# A nanobody against a Riesia pyrophosphokinase

The target was 2-amino-4-hydroxy-6-hydroxymethyldihydropteridine pyrophosphokinase from Riesia, an enzyme of folate synthesis. The modelled site spanned a helix face, neighbouring strands and several loops.

Target sequence, possibly a single domain: MKKLQIAYISVGSNLNNPIYQADRSIISMRNIPDTDLISVSSYYRTKPIGNSNQPDYLNAVVSIKTQLSPKVLLSYIQKIEFKQGRTRTKEKWTSRTLDLDILLYGNMMVKEKNLVIPHPELKNRYFLLYMIYKEDPNLIFPDGQSILDMMNKCQKVSFSVLKKNPL

Starting nanobody (VHH): QVQLVESGGGLVQAGGSLRLSCAASGSILTGRLMGWYRQAPGKERELVAAIYTVISITYYADSVKGRFTISRDNAKNTVYLQMNSLKPEDTAVYYCAAIPSLGRKRYWGQGTQVTVSS

Structure prediction before any mutation:
Amino acid sequence: MKKLQIAYISVGSNLNNPIYQADRSIISMRNIPDTDLISVSSYYRTKPIGNSNQPDYLNAVVSIKTQLSPKVLLSYIQKIEFKQGRTRTKEKWTSRTLDLDILLYGNMMVKEKNLVIPHPELKNRYFLLYMIYKEDPNLIFPDGQSILDMMNKCQKVSFSVLKKNPL
Amino acid sequence: QVQLVESGGGLVQAGGSLRLSCAASGSILTGRLMGWYRQAPGKERELVAAIYTVISITYYADSVKGRFTISRDNAKNTVYLQMNSLKPEDTAVYYCAAIPSLGRKRYWGQGTQVTVSS
């Protein structure tokens, strides 16, 4: 029997009504085969990275329990991104309708050319670490560091709530 | 850090073919999309073709459909653009791009010149 693993998926959007896009993506993730959605964080506003005149981003974290391998899971979430992006007819790919990324997958370390777990940016994004901490304060990373250790090493930044979600 | 290096540009007669390559190095593993843009003199840079890193879904601009093919070699971390039936209006600097997640800016190569003579 395939083992069930808990995975954390980041949700990002800065285009075409980000709250609506996040809500739709959650419905779609519930339909991923061999996968159960466990929780959805509140939605938070963050500023875009880099020198651009882009709208603020919505960010959230979703936890799931899955039998899918990391690579197969990634293929499903990329299909969700693509389908939601296709509803635009005139927009450039300079802003994102929806971004879905695997942050963590069980206690695995994966380093492949197109898939790295833990996600390499996770350690630099205080708000992502915070959202994971709220879900599991006792989480231990594959390298043995606690979620609190990771948060303490990360530069704290302020962020604001767009929409509260129940746990 | 992501670095993108294009190759394969040059001068070709109308009706000819070229194959562009984009070798990616560094931590491109969080990028979900790679693609090719082009910029002709006096025009805005436009998306030509894009490909997802895991799934076999591709995107093409209407002006190149049926003539251009994007492909990838994940083992070499390289994306290719096969350009067939080239026209003078395909003349441009072609840029490889990696389109990441989590609000990071797009990464660009330095560009490679494609010139199609009539």

All structures and effects on binding came from computation, not experiment. Residues are numbered sequentially along each chain, without an antibody scheme. Each mutant was built on and compared with the template, the best design up to that point.

## The CDR1 and CDR3 loops

L29V/L102G ranked lower than the starting design and was dropped. It shortened a CDR1 leucine and removed a CDR3 side chain. Neither design could be placed reliably on the target, so no contacts explained the difference.

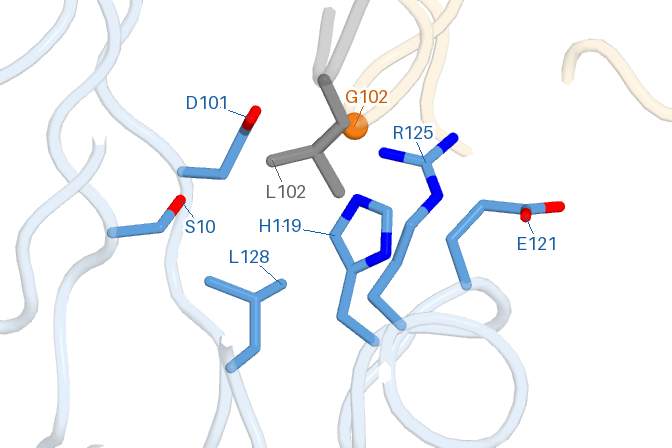
L102G near target Asp101, His119 and Leu128, with the old side chain gray, the new residue orange and target residues blue. Throughout, dashed lines are the polar contacts of just the one model drawn; the text follows the consensus of the predictions, so the two can differ.

R32Q/I99F/R106S also ranked lower, leaving the starting design as the template. The binder lost two positive charges and gained an aromatic ring, but its position remained too uncertain to interpret.

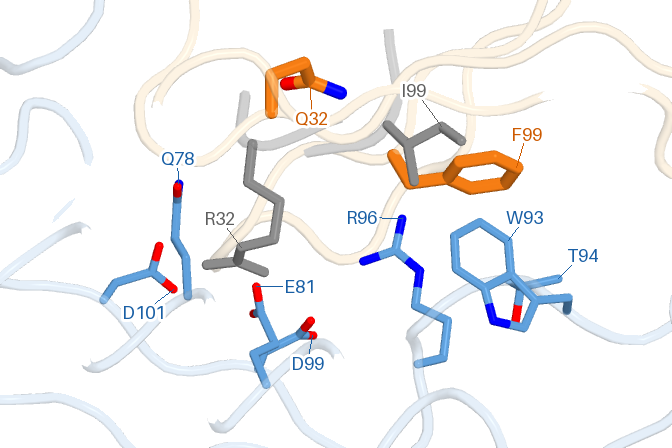
R32Q/I99F near target Glu81, Trp93, Arg96 and Asp99.

With G31L/T53I the modelled interface improved, and this mutant became the template. The nanobody now had a defined pose, in which the backbone of Leu31 in CDR1 hydrogen-bonded to target Asn114 and Ile53 in CDR2 rested against the same residue. Replacing glycine may have stiffened CDR1, while isoleucine offered more nonpolar surface, but their contributions were not separated.

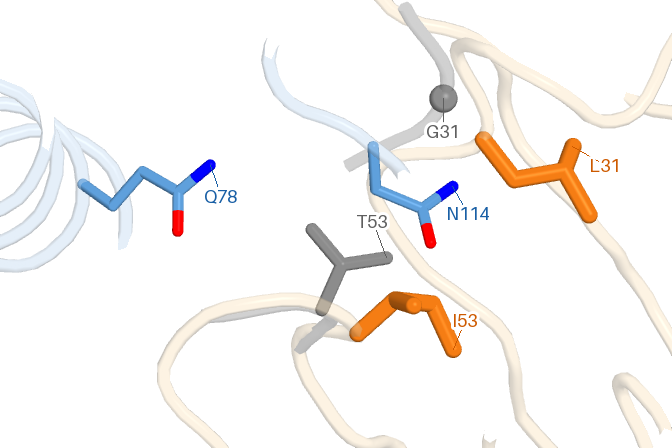
G31L/T53I beside target Gln78 and Asn114.

L102N/R104I was predicted to destabilize the complex severely and was discarded. In the template's CDR3, Leu102 nestled against target Asp101, Leu103, His119 and Leu128, while Arg104 lay against target Tyr57 and hydrogen-bonded to Asn59. The mutant had no dependable pose. Polar asparagine may have suited the leucine's niche poorly, though the loss of arginine could also have mattered.

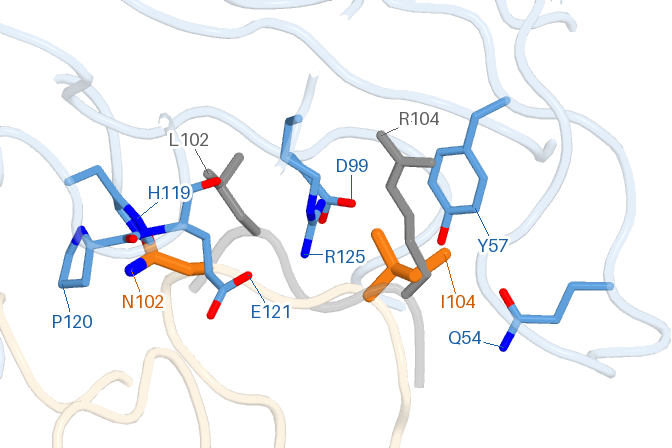
L102N/R104I laid onto the template's pose, near target Tyr57, His119 and Arg125.

## The target helix and nearby aspartates

I28L/Y59M left the ranking essentially unchanged, so the template stayed. Neither residue at CDR1 position 28 made a lasting contact. In CDR2, Met59 covered target Phe82 and Trp93 as tyrosine had, suggesting that a flexible nonpolar chain could stand in for the ring. Binder Leu33 and Ala50 lost touch with target Trp93 at no evident net cost.

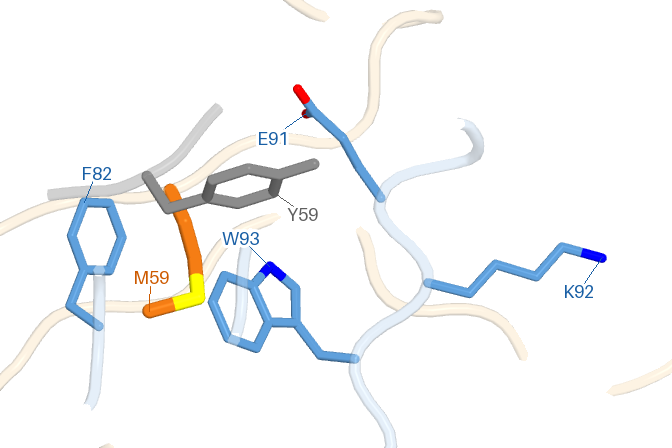
Y59M beside target Phe82 and Trp93.

The modelled interface deteriorated sharply with Y52S/I55H, which was not kept. Binder Tyr52 had lain across target Gln78, Glu81, Phe82 and Trp93, hydrogen-bonding to Glu81, and binder Ile55 had covered Ser75 and Gln78 on the target helix. The mutant could not be placed with confidence. Serine was probably too short to replace the ring, and histidine made position 55 more polar.

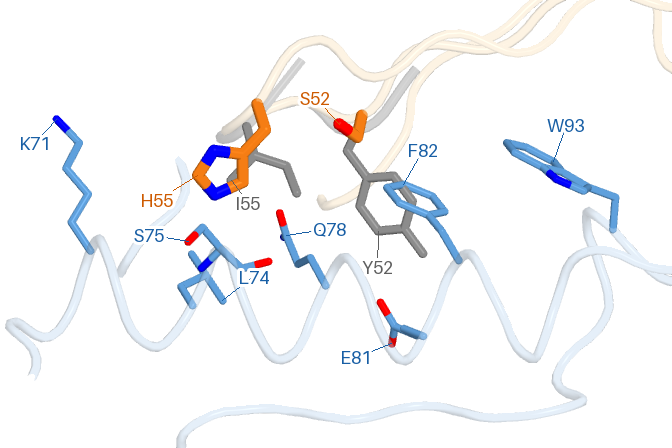
Y52S/I55H near target Ser75, Gln78, Glu81 and Phe82.

R32L/Y52F ranked lower and was set aside. Binder Arg32 had formed salt bridges with target Glu81 and Asp99, and binder Tyr52 had hydrogen-bonded to Glu81. Neither replacement could make those bonds. The nanobody adopted a different pose, with Leu32 against target Gln78 and Phe52 against target Lys79 and Phe82, suggesting that the polar bonds had helped to orient it.

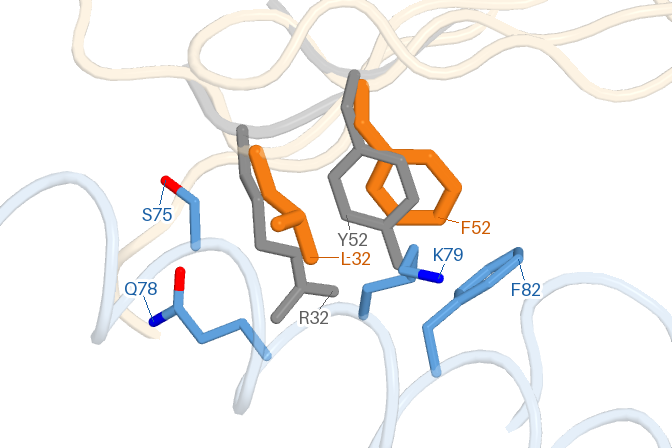
R32L/Y52F near target Gln78, Lys79 and Phe82, with the old binder laid onto the new pose.

R32K/R104H was predicted to stabilize the complex greatly and became the template. Binder Lys32 kept the salt bridges to target Glu81 and Asp99, reached Asp101 as well, and hydrogen-bonded to the Leu100 backbone. Its compact charged tip seemed to suit this acidic cluster. Binder His104 packed against target Ile49 and Tyr57, giving up arginine's bond to target Asn59 but also its positive charge near target Arg125. Either mutation could have contributed.

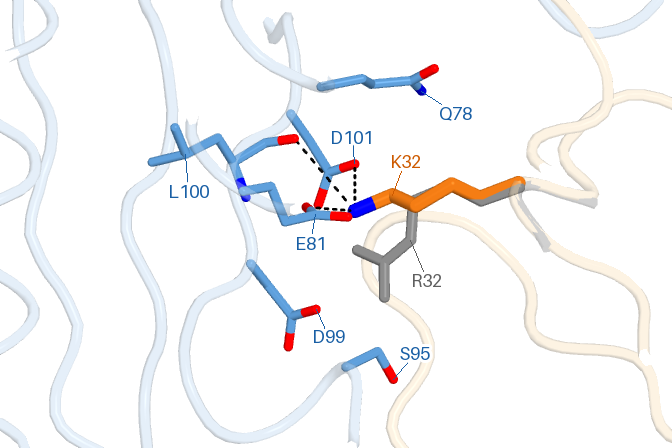
R32K among target Glu81, Asp99, Leu100 and Asp101.

Y52L/I55K/S101P ranked far lower and was rejected. No trustworthy pose remained. In the template, Tyr52 and Ile55 had covered the target helix, and Ser101 in CDR3 had hydrogen-bonded to target His119. The mutant lacked both hydroxyls, carried a charge in place of a nonpolar contact and had a more restricted CDR3 backbone, any of which might have hurt.

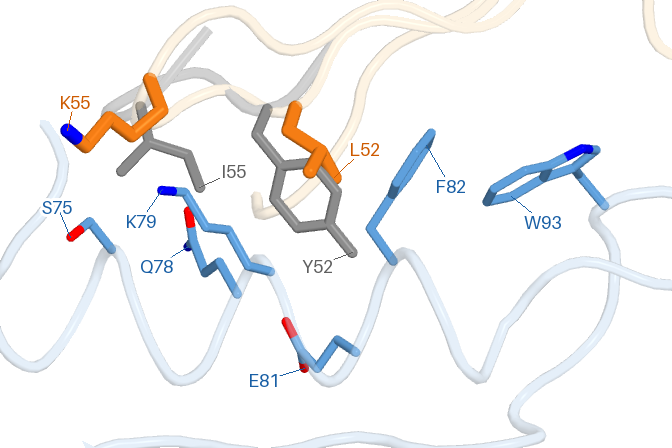
Y52L/I55K near target Ser75, Gln78, Glu81 and Phe82.

## Around target Trp93 and Tyr57

I28T/L33K made no appreciable difference to the ranking and was not adopted. In CDR1, Thr28 lost the backbone hydrogen bond that Ile28 made to target Asn114 in this template. Binder Leu33 had leaned on target Trp93, whereas Lys33 only grazed target Glu81, so the new charge found no firm partner.

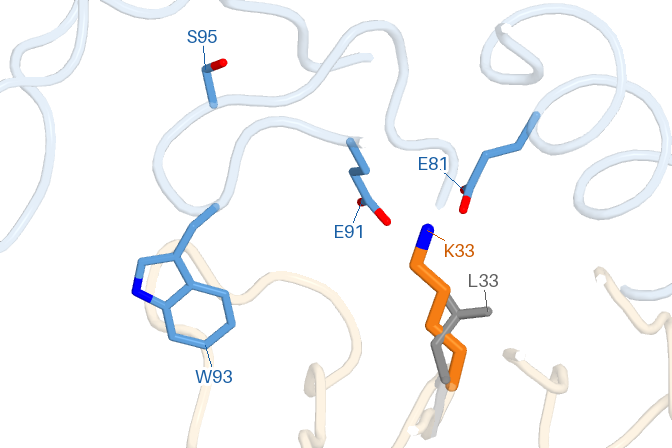
L33K near target Glu81 and Trp93.

I28T/I57L/H104R ranked level with the template, which was retained. Binder Thr28 again lacked the bond to target Asn114, and Leu57 covered target Lys79 and Phe82 as isoleucine had. Binder Arg104 regained its bond to target Asn59, along with its closeness to Arg125. That this reversal was tolerated hinted that Lys32 mattered more in the earlier gain, although the accompanying mutations blurred the comparison.

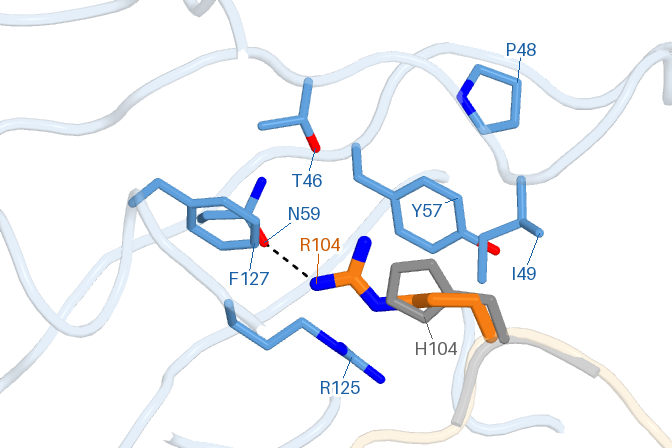
H104R near target Ile49, Tyr57, Asn59 and Arg125.

For Y52R/I99H the prediction was a strongly destabilized complex, and neither mutation was kept. Binder Arg52 formed a salt bridge with target Glu81, touched Phe82 and Trp93 and bonded to the Lys92 backbone, but lost tyrosine's packing on Gln78. Binder His99 hydrogen-bonded to target Arg96, where isoleucine had merely brushed Ser95. The new bonds did not account for the decline; the missing aromatic ring or shifted CDR1 contacts may have outweighed them.

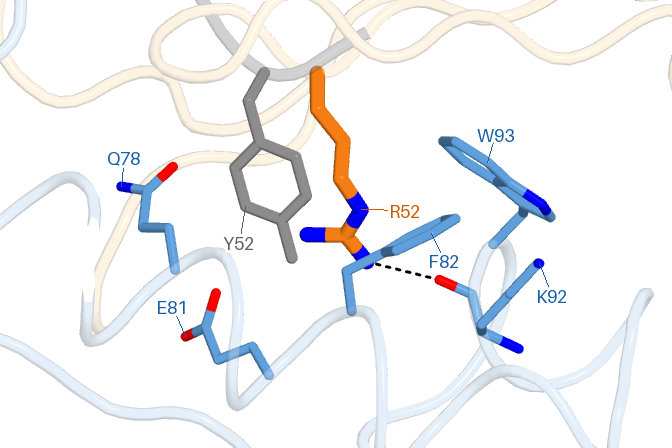
Y52R among target Gln78, Glu81, Phe82, Lys92 and Trp93.

I28T/L33K/S56G ranked higher, and all three mutations entered the template. Binder Thr28 lost its position's bond to target Asn114, but this time Lys33 formed a salt bridge with target Glu81 while preserving leucine's packing on Trp93. Framework Asn74 also bonded to the backbone of target Lys113. Only S56G distinguished this mutant from the neutral I28T/L33K, yet neither serine nor glycine there held a stable contact. Glycine may have acted indirectly, letting CDR2 and its neighbours settle.

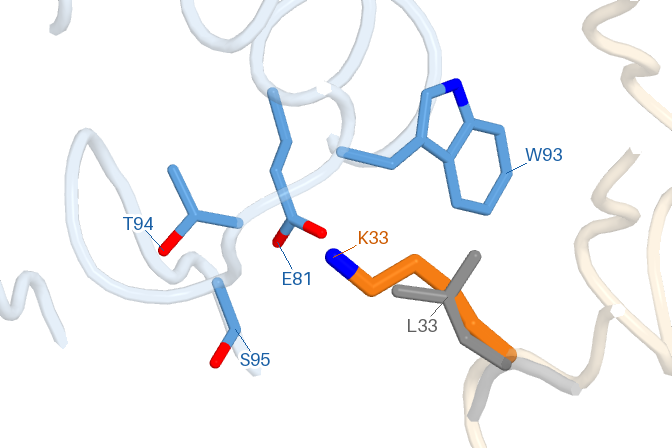
L33K beside target Glu81, Trp93 and Ser95.

## The CDR3 niche and the Phe82 edge

The modelled interface held about steady with T30Q/H104L, and the template stood. Binder Thr30 had touched target Asn114; the longer Gln30 also reached Leu115 and Val116, hydrogen-bonding to the Val116 backbone and His119. In CDR3, His104 had packed against target Pro48, Ile49 and Tyr57 and bonded to Ile49, Gln54 and Arg96, whereas Leu104 only skimmed Ile49 and Arg96. Gains in one loop may have offset losses in the other.

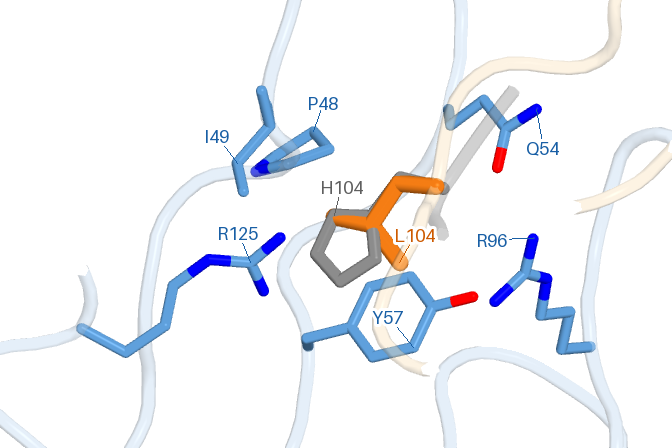
H104L near target Pro48, Ile49, Tyr57 and Arg96.

K33V/Y59E/S101A ranked much lower and was dropped. Its placement was unresolved. Valine could not reproduce the salt bridge from binder Lys33 to target Glu81, nor alanine the hydrogen bonds from binder Ser101 to target Asp101 and His119. Glutamate also put a charge where binder Tyr59 had met target Phe82, plausibly a poorer match than the methionine tolerated earlier.

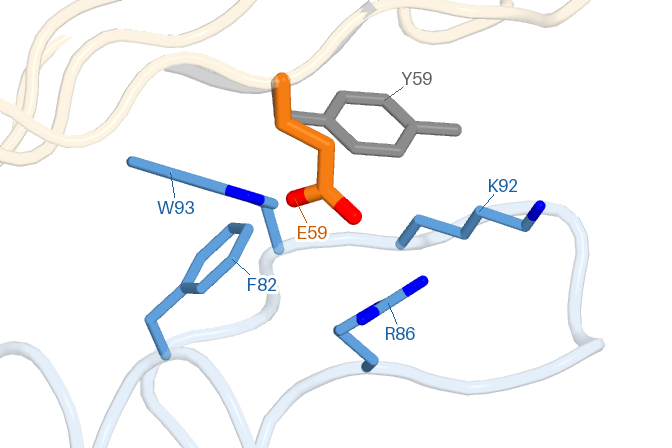
Y59E laid onto the template's pose, near target Phe82 and Trp93.

With L31D/I57V/T58V the modelled interface deteriorated greatly, so the template was unchanged. Binder Val57 still touched target Phe82 but lost isoleucine's reach to Gln78 and Lys79. Binder Asp31 kept the backbone bond to target Asn114, and position 58 stayed marginal. Framework Asn74 lost its hold on target Lys113. Reduced helix coverage and the new CDR1 charge were both possible causes.

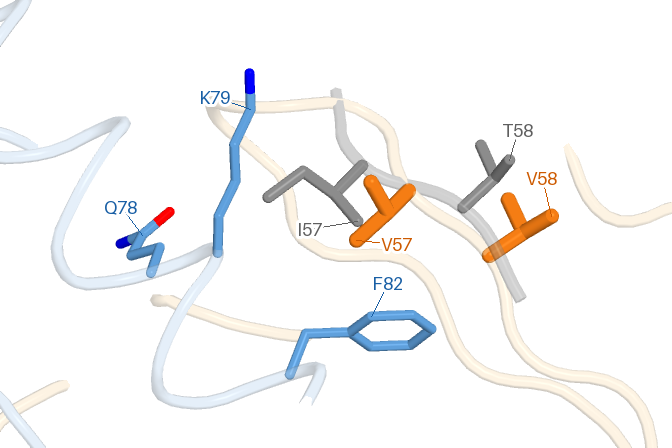
I57V/T58V beside target Gln78, Lys79 and Phe82.

T58E/L102G/H104Y was predicted to destabilize the complex heavily and was discarded. Binder Gly102 retained the backbone bonds to target Asp101 and Arg125 but lost leucine's packing against Asp101, His119, Glu121 and Leu128. Binder Tyr104 lay against target Ile49, Tyr57 and Arg125 without histidine's hydrogen bonds, while Glu58 hardly reached target Phe82. The vacated leucine niche was a likely contributor, though it was never tested alone.

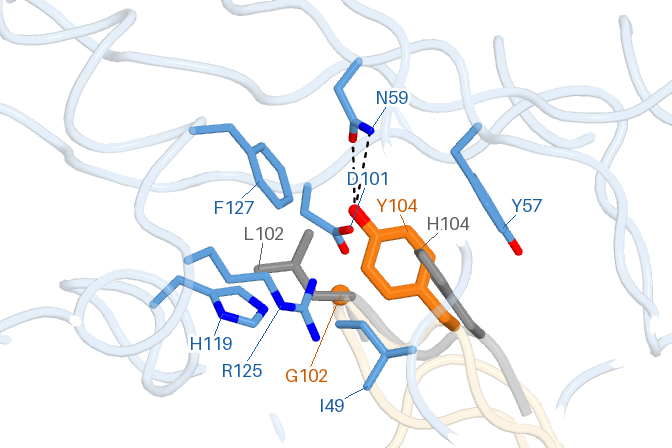
L102G/H104Y near target Ile49, Tyr57, Asp101, His119 and Arg125.

## The whole interface

The best design carried I28T/G31L/R32K/L33K/T53I/S56G/R104H. It ranked far higher than the start and had a confidently predicted interface.

Final sequence: QVQLVESGGGLVQAGGSLRLSCAASGSTLTLKKMGWYRQAPGKERELVAAIYIVIGITYYADSVKGRFTISRDNAKNTVYLQMNSLKPEDTAVYYCAAIPSLGHKRYWGQGTQVTVSS

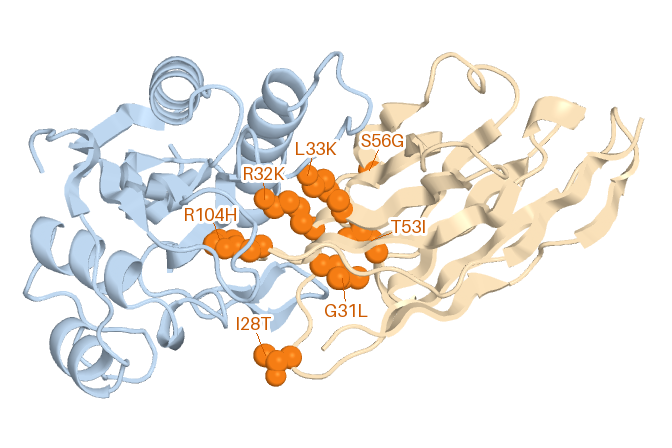
The final complex, with the target pale blue, the binder pale orange and side chains that differ from the start as orange spheres.

The predictions favored a binder with lysine at position 32, facing target Glu81, Asp99 and Asp101, and another at 33 when accompanied by Gly56. Along the target helix they favored Tyr52, which offered both a ring and a hydroxyl, flanked by sizeable nonpolar or aromatic side chains at 55, 57 and 59. Binder Leu31 and Ile53 were favored as a pair beside target Asn114. In CDR3, the preferred arrangement had Ser101 hydrogen-bonding to target Asp101 and His119, with Leu102 filling the adjacent niche. Binder positions 28, 30 and 104 allowed some variety.

The changes to avoid, all judged in combination with others, were replacing Tyr52, shrinking Leu102 or making it polar, removing the charge at 32 or the hydroxyl at 101, shortening Ile57, putting polar side chains at 55, and introducing acidic ones at 31, 58 or 59.